User: The target is N-acetylmuramoyl-L-alanine amidase, with this sequence: MTTFSLHRGARWIGIACTATTLLHAAVSPASALAAGPRVALDAGHSPAQPGARSAGGAPEHRFNTTLRARVADDLRAAGASVAYTAGDDEEIALQARSSRVPDADLFVSLHHDSMQQAYIDAGRQREFHGFAIFVSARNPDYQQSLRCAKAIGARLRAAGQQPSLYHAEPIRGENRPIIDGTLGIHRFDDLVVLRTARMPALLIEAGVIANPDEEARLQQPATVARVAGAISAGVLDCSRTASRL
The starting minibinder is: MSDDEEVETLIEFLVRKFGFELDKDGNPKPTPKSRARFHHEESMQIFSSPKSLALLAAVVKAMR

Backbone model:
């Protein structure tokens, strides 16, 4: 845009008083509100430790990083600060994941689920589907972890996702207590990334990729966007309670 | 749970989750299925006692 101006001889006109109208910088009530939450986003596994294989042979880590990218976009668009615990191609130990973002208000680990080999051998893969959410009573902020798990589970249900209760099966290595069966919330006290986190922490199994119907569904960009939108909305819901301040 | 109970649970988990078999001494033995599916980080996420980690290290060596 070109500006066009002509200088005229100006008489000194009383602009004299720029009086010191220095306004006192008032701290407004709006500026006293907390900034958006800082979220540590963890995509489970790594290239060298890729996690489960999907029904079509794809590594779980690929599903985890795809979901993480969409959750991060949604959170950032809503004003949250997001930090990754590790890059998509980075190797990282379990105990280091949450400590990479020590100032996070919430640690969220994103995974995709599998099932026992015996179910696969029996051709029963399609019986297992849905999301699960884990919290740990050994985490120092268990109650906030649980509040966030409930907020996320509710948003996932509202987005048409169904819970999985597979991890509550009464077998050694599973048998996790159900905290809320309608929201897919289980307690898993010994989960390393949850019990070693020094902030509220939860882990989401977003769906069962060893099930071929689930793999096909979870590869759709529209499904990824819907799941990520629900997760990000749930994070924002649990972060807005004034009691945390 | 004791470390010995955790190791027993880990052995059952390896058999059931990944399709390991047991040798004559009750130790996990790789199979074609377990070689195709095993990733030890999931086991370390669940089983972190010193005895469990030692067993997992031995399993990783056996997988070569």
């Amino acid at each position: 845009m070109t500006t066009f101006s002509l200088h005229r001889g100006a008489r000194w006109i009383g602009i004299a008083c720029t009086a010191t109208t220095l306004l006192h910088a008032a701290v407004s009530p709006a500026s006293a509100l907390a900034a958006g939450p800082r979220v540590a986003l963890d995509a489970g596994h790594s290239p060298a430790q890729p996690g489960a294989r999907s029904a079509g042979g794809a590594p779980e880590h690929r599903f985890n990083t795809t979901l993480r990218a969409r959750v991060a976009d949604d959170l950032r668009a809503a004003g949250a600060s997001v930090a990754y615990t590790a890059g998509d191609d980075e190797e990282i130990a379990l105990q280091a994941r949450s400590s990479r973002v020590p100032d996070a208000d919430l640690f969220v680990s994103l995974h995709h689920d599998s099932m026992q080999q015996a179910y696969i051998d029996a051709g029963r893969q399609r019986e297992f589907h849905g999301f699960a959410i884990f919290v740990s009573a050994r985490n120092p902020d268990y109650q906030q972890s649980l509040r966030c798990a409930k907020a996320i589970g509710a948003r996932l249900r509202a987005a048409g996702q169904q819970p999985s209760l597979y991890h509550a099966e009464p077998i050694r290595g599973e048998n996790r207590p159900i905290i809320d069966g309608t929201l897919g919330i289980h307690r898993f006290d010994d989960l390393v990334v949850l019990r070693t986190a020094r902030m509220p922490a939860l882990l989401i199994e977003a769906g069962v990729i060893a099930n071929p119907d689930e793999e096909a569904r979870l590869q759709q960009p529209a499904t990824v966007a819907r799941v990520a939108g629900a997760i990000s909305a749930g994070v924002l819901d649990c972060s807005r309670t004034a009691s945390r301040l | 749970m004791s470390d010995d109970e955790e190791v027993e649970t880990l052995i059952e988990f390896l058999v059931r989750k990944f399709g390991f078999e047991l040798d004559k001494d009750g130790n996990p033995k790789p199979t074609p299925k377990s070689r195709a599916r095993f990733h030890h980080e999931e086991s370390m996420q669940i089983f972190s006692s010193p005895k469990s980690l030692a067993l997992l290290a031995a399993v990783v060596k056996a997988m070569r």

Model: All structures and binding outcomes discussed here are computed, not measured.

User: Is Lys17 to Arg in the binder a neutral edit as far as predicted binding goes?

Model: No, it is predicted to be highly detrimental. Lys17, in helix 1, makes a backbone-to-backbone hydrogen bond with the target's Gln117. With Arg there, the binder has no reliable placement on the target. Arg keeps both the charge and the backbone atoms, so that contact does not explain the loss. The starting design remains the incumbent, the best so far and the basis for each variant.

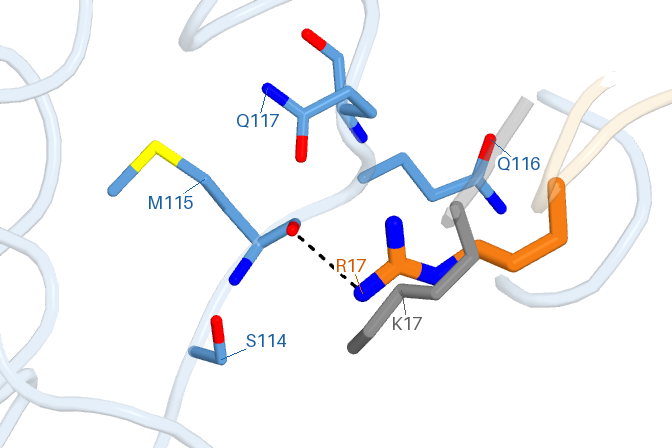
Lys17 to Arg, with the old side chain gray, the new one orange, and target residues Ser114, Met115, Gln116 and Gln117 blue. Each close-up shows one of several predicted models, with close polar atoms joined by dashes; the text goes by what most predictions agree on, which may be fewer bonds.

User: In the model, does Glu41 to His tighten or loosen the complex?

Model: It loosens the modelled complex greatly and is dropped. From helix 3, Glu41 forms a salt bridge with the target's Arg97, hydrogen-bonds to its His45 and rests against its Gln49 and Leu94. The variant yields no dependable bound structure, plausibly because His lacks the negative charge that complements Arg97.

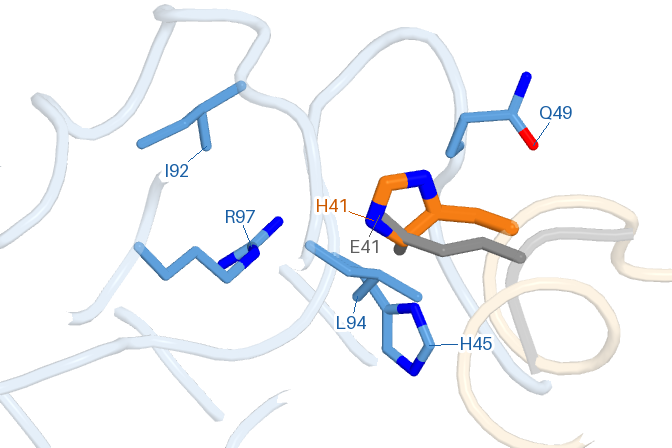
Glu41 to His, overlaid on the incumbent's pose beside target residues His45, Gln49, Leu94 and Arg97.

User: True or false: Ile46 to Ser would boost predicted affinity.

Model: False; predicted affinity drops sharply, so Ile stays. Ile46, in helix 3, lies against the target's Phe188, while the Ser variant cannot be placed with confidence. A small polar side chain probably offers that aromatic ring too little surface.

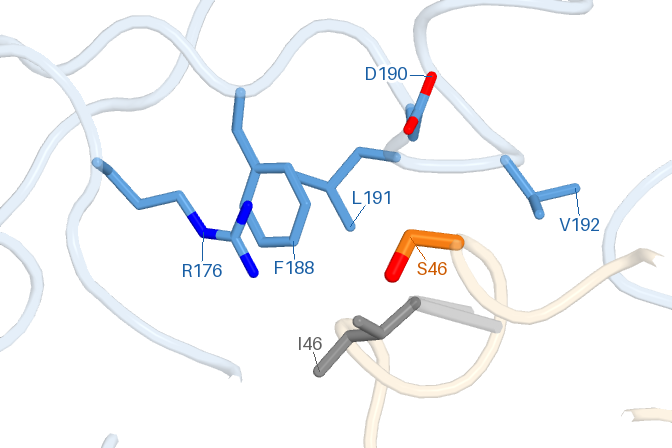
Ile46 to Ser, overlaid on the incumbent's pose near target residues Arg176, Phe188 and Leu191.

User: What does Glu41 to Val do to the strength of the complex?

Model: It weakens the predicted complex severely, and the incumbent stands. No convincing binding arrangement emerges. Val is short and nonpolar, so it presumably cannot replace the bonds Glu makes with the target's His45 and Arg97.

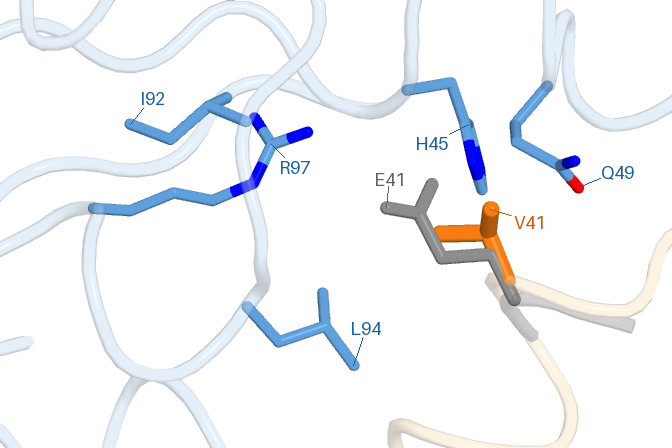
Glu41 to Val, superimposed on the incumbent's pose with target residues His45, Leu94 and Arg97.

User: What happens to affinity when Arg16 to Ala is introduced?

Model: Predicted affinity falls steeply, so Arg is retained. In helix 1, Arg16 leans on and hydrogen-bonds to the target's Gln116, and its backbone bonds to that of the target's Gln117. With Ala, the binder's position becomes uncertain, suggesting that the long polar side chain helps anchor this helix.

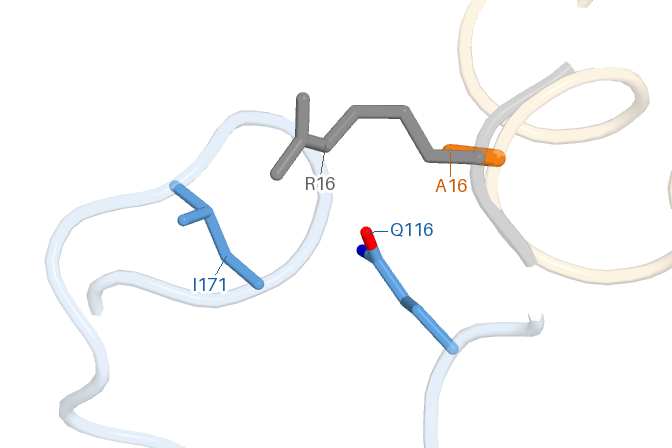
Arg16 to Ala beside target residues Gln116 and Ile171.

User: Is Thr9 to Glu neutral for binding?

Model: No, it is predicted to be beneficial, and this variant becomes the incumbent. Both Thr and Glu at this helix 1 position sit against the target's Arg172. A negative charge near that arginine may help, although no new salt bridge appears in this model.

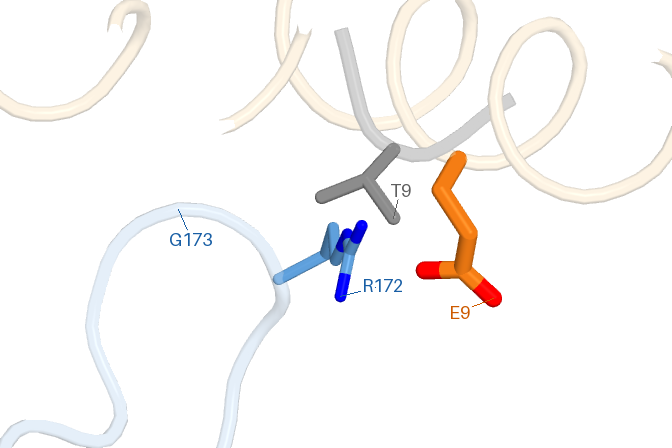
Thr9 to Glu beside target residues Arg172 and Gly173.

User: Does Glu42 to Ile tighten or loosen the modelled complex?

Model: It loosens the modelled complex, so Glu42 stays. Either side chain at this helix 3 position only grazes the target's His45, which leaves the decline unexplained by the contacts.

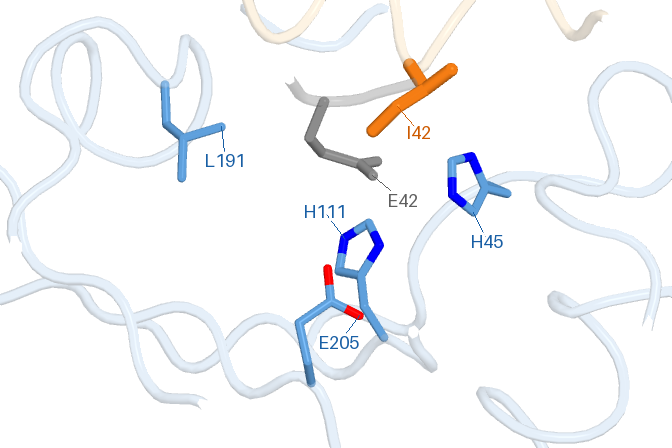
Glu42 to Ile with target residues His45, His111, Leu191 and Glu205.

User: True or false: Ile46 to Arg would raise affinity for the target.

Model: True, predicted affinity goes up, and Arg46 joins Glu9 in the incumbent. Arg keeps the contact with the target's Phe188, as its long chain and flat charged end are well suited to aromatic rings. Elsewhere, the binder's Glu9 now touches the target's Gly173 and hydrogen-bonds to its backbone, while the binder's Glu6 comes near the like-charged target Asp190. The added contacts may outweigh that repulsion.

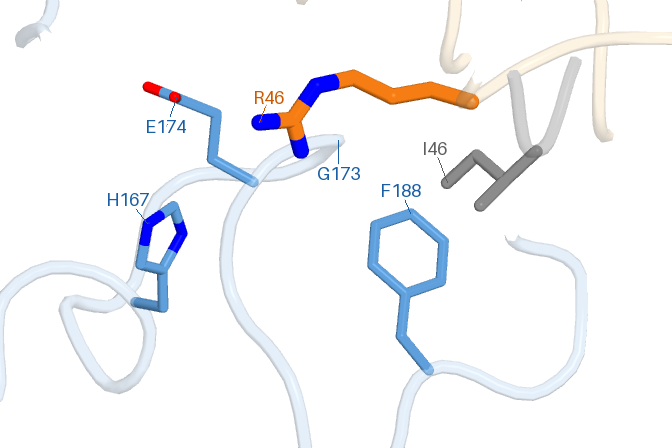
Ile46 to Arg, with the old binder laid onto the new pose, near target residues Gly173, Glu174 and Phe188.

User: How does Phe18 to Met affect the strength of the complex?

Model: It weakens the computed complex greatly and is not kept. Phe18, in helix 1, only brushes the target's Gln117, yet the Met variant has no trustworthy bound position. The interface contacts do not account for this; the ring may support the binder's own fold.

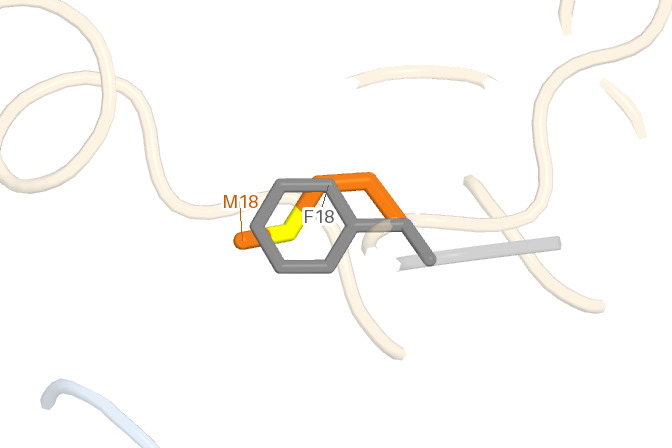
Phe18 to Met, with no target residue close enough to be drawn.

User: What happens to affinity with His39 to Asp?

Model: Predicted affinity rises, and Asp39 is carried into the incumbent. His39, in the loop before helix 3, touches the target's Gly51 and hydrogen-bonds to its backbone. Asp still touches Gly51, but loses that bond and sits near the target's Glu60, another negative charge. These contacts do not explain the gain.

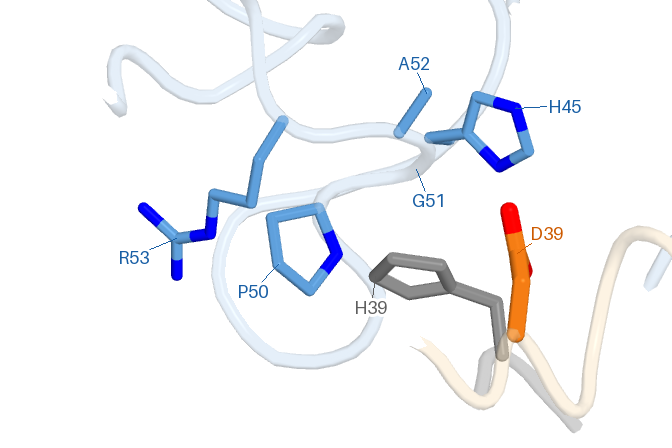
His39 to Asp near target residues Pro50, Gly51, Ala52 and Arg53.

User: Is Asp39 to Leu a neutral edit?

Model: No, it is very detrimental to predicted binding, so Asp stays. Where Asp nestles against the target's Gly51, Leu leaves the model without a credible docking arrangement. Since His and Asp both allow one, this loop position may need a polar side chain.

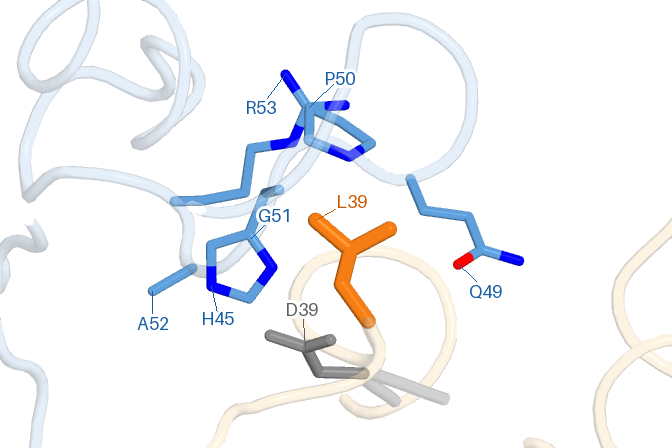
Asp39 to Leu near target residues Gln49, Gly51, Ala52 and Arg53.

User: In the model, does Gln45 to Lys make the complex tighter or looser?

Model: The modelled complex is far looser, and the incumbent is unchanged. Gln45, in helix 3, fits among the target's Leu94, Leu191 and Val193. It hydrogen-bonds to the target backbone at Val192 and Val193, and its own backbone also bonds to Val192. The Lys variant cannot be positioned reliably, perhaps because it puts a charge in hydrophobic surroundings and cannot reproduce the amide's bonding.

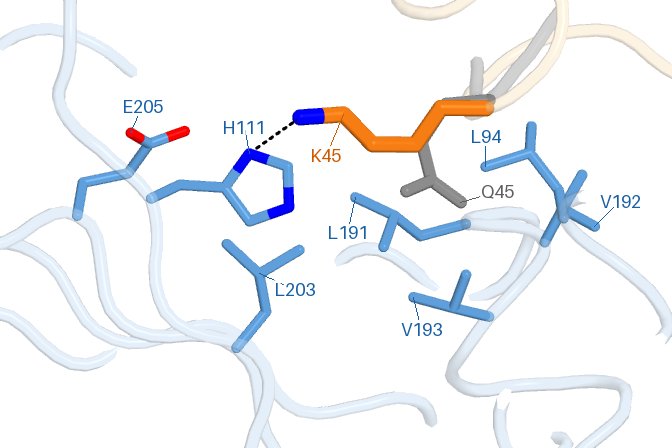
Gln45 to Lys among target residues Leu94, Leu191, Val192 and Val193.

User: True or false: Gln45 to Tyr would improve affinity.

Model: False; predicted affinity goes down, and Gln remains. Tyr keeps the hydrophobic neighbours and the backbone-to-backbone bond, reaches the target's His45 and His111, and hydrogen-bonds to the latter. The binder's Lys33 also gains packing against the target's Asp121. However, Gln's side-chain bonds to the target backbone disappear, as does the salt bridge from the binder's Glu41 to the target's Arg97. Those losses seem to cost more than the new contacts supply.

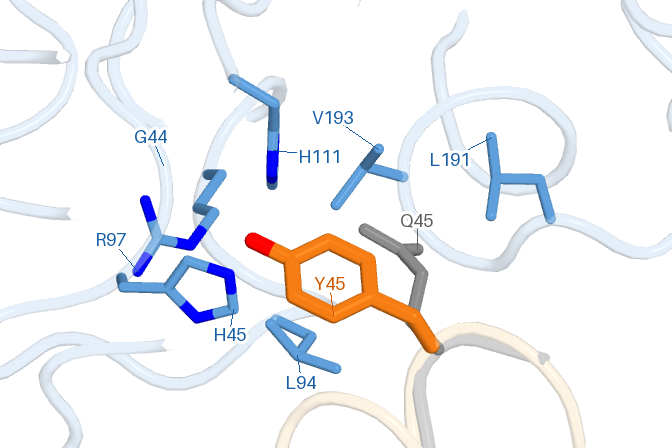
Gln45 to Tyr among target residues His45, Leu94, Arg97 and His111.

User: What does Glu41 to Leu do to binding strength?

Model: It weakens predicted binding drastically and is discarded. Leu might seem a match for the target's Leu94, but the variant finds no well-defined placement. With His, Val and Leu all faring badly, the likely requirement is the carboxylate that engages the target's Arg97 and His45.

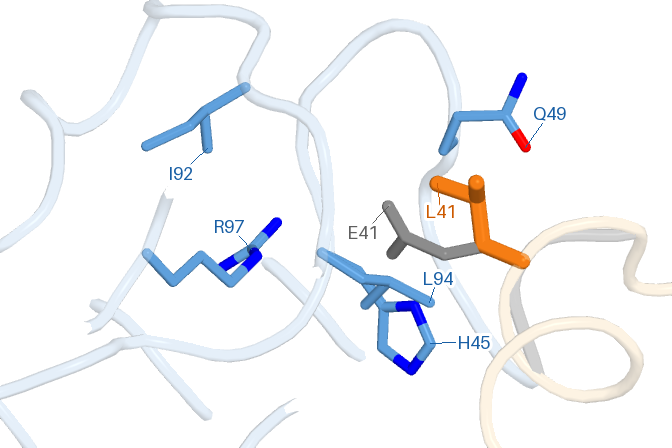
Glu41 to Leu, overlaid on the incumbent's pose with target residues His45, Gln49, Leu94 and Arg97.

User: What happens to affinity when Arg46 to Gly is introduced?

Model: Computed affinity falls a long way, so Arg stays. In the current incumbent, Arg46 lies against the target's Phe188 and forms a salt bridge with its Glu174, despite being near its positive Arg176. Gly hardly reaches Phe188. The binder's Glu9 gains a salt bridge to the target's Arg172, but the binder's Glu8 loses its own, and Glu9 lets go of the target's Gly173. As with Ser, too little side chain is the probable cause, and Gly may also destabilize the helix.

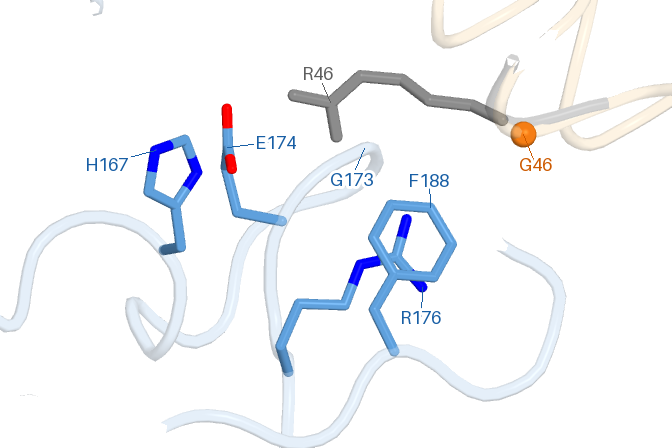
Arg46 to Gly near target residues Gly173, Glu174, Arg176 and Phe188.

User: Is Arg37 to His neutral as far as binding goes?

Model: No, it is predicted to be detrimental, and the incumbent holds. From helix 2, Arg37 hydrogen-bonds to the target's Ser114 and Gln117 and to the backbone of its Met115. His makes only glancing contact with Gln117, and is probably too short to span that polar patch.

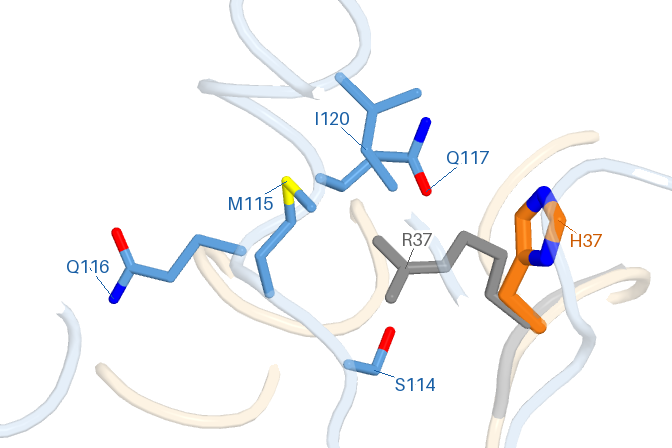
Arg37 to His beside target residues Ser114, Met115 and Gln117.

User: Does Arg46 to Leu tighten or loosen the computed complex?

Model: It loosens the computed complex, so Arg is kept. Leu preserves the packing against the target's Phe188 but cannot form the salt bridge to its Glu174, and the binder's Lys17 loses its bridge to that residue too. Taken with Ile, Ser and Gly, this suggests that bulk against the ring matters most and that a positive charge adds to it.

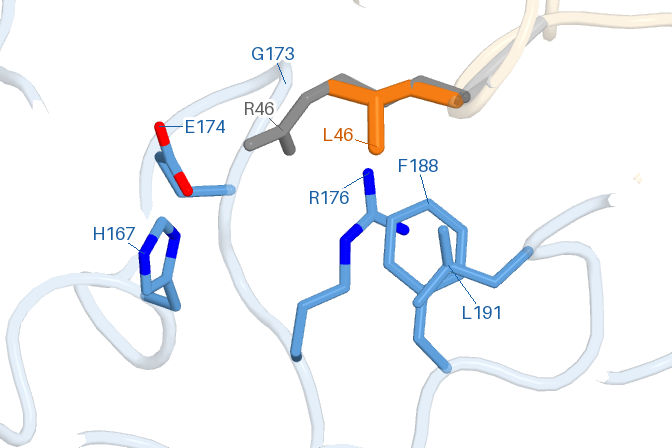
Arg46 to Leu near target residues Glu174, Arg176, Phe188 and Leu191.

User: True or false: Glu9 to Asp would boost affinity.

Model: False; predicted affinity stays about level, and the incumbent keeps Glu. Glu9 touches the target's Arg172 and Gly173, bonds to the Gly173 backbone and forms a salt bridge with the target's Arg176. Asp touches the same pair but trades those bonds for a salt bridge with Arg172, while the binder's Phe13 loses contact with Gly173. Either acid appears to suit this positive patch.

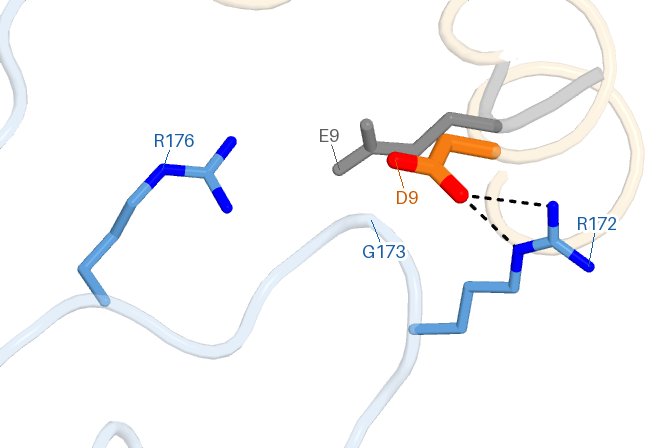
Glu9 to Asp beside target residues Arg172, Gly173 and Arg176.

User: Which design is best overall?

Model: The incumbent, carrying Thr9 to Glu, His39 to Asp and Ile46 to Arg, is predicted to bind far better than the start, with a confidently modelled interface. Its sequence is: MSDDEEVEELIEFLVRKFGFELDKDGNPKPTPKSRARFDHEESMQRFSSPKSLALLAAVVKAMR

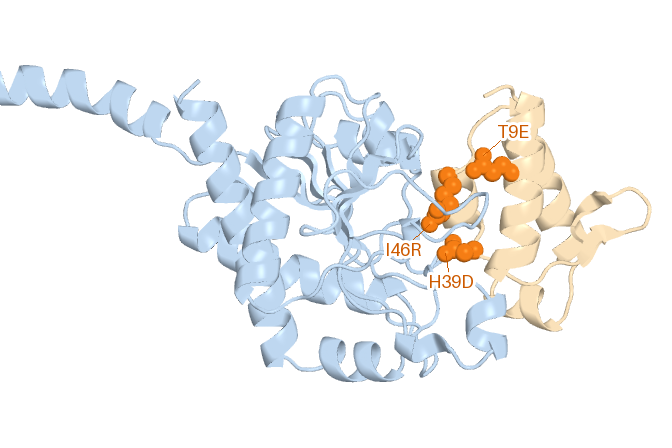
The whole final complex, with the target pale blue, the binder pale orange, and the binder's edited Glu9, Asp39 and Arg46 side chains as orange spheres.

User: What does this target want from a binder?

Model: On the binder's helix 3, the predictions favor Glu41 to engage the target's Arg97 and His45, and Gln45 to bond to the target backbone at Val192 and Val193 amid hydrophobic side chains. Position 46 needs bulk against the target's Phe188, and does best with Arg, which can also reach its Glu174.

Elsewhere on the binder, they favor Arg16 and Arg37 as long hydrogen-bond donors to the target's stretch from Ser114 to Gln117, and an acid at position 9 facing the target's Arg172 and Arg176. They also prefer the binder's Lys17, Phe18, Asp39 and Glu42, for reasons the contacts leave unclear.

The predictions argue against shrinking binder positions 16, 37 or 46, putting aliphatic side chains at 39, 41 or 42, and replacing Gln45 with Lys or Tyr. Even an edit that preserves charge, such as Lys17 to Arg, can carry a large predicted cost.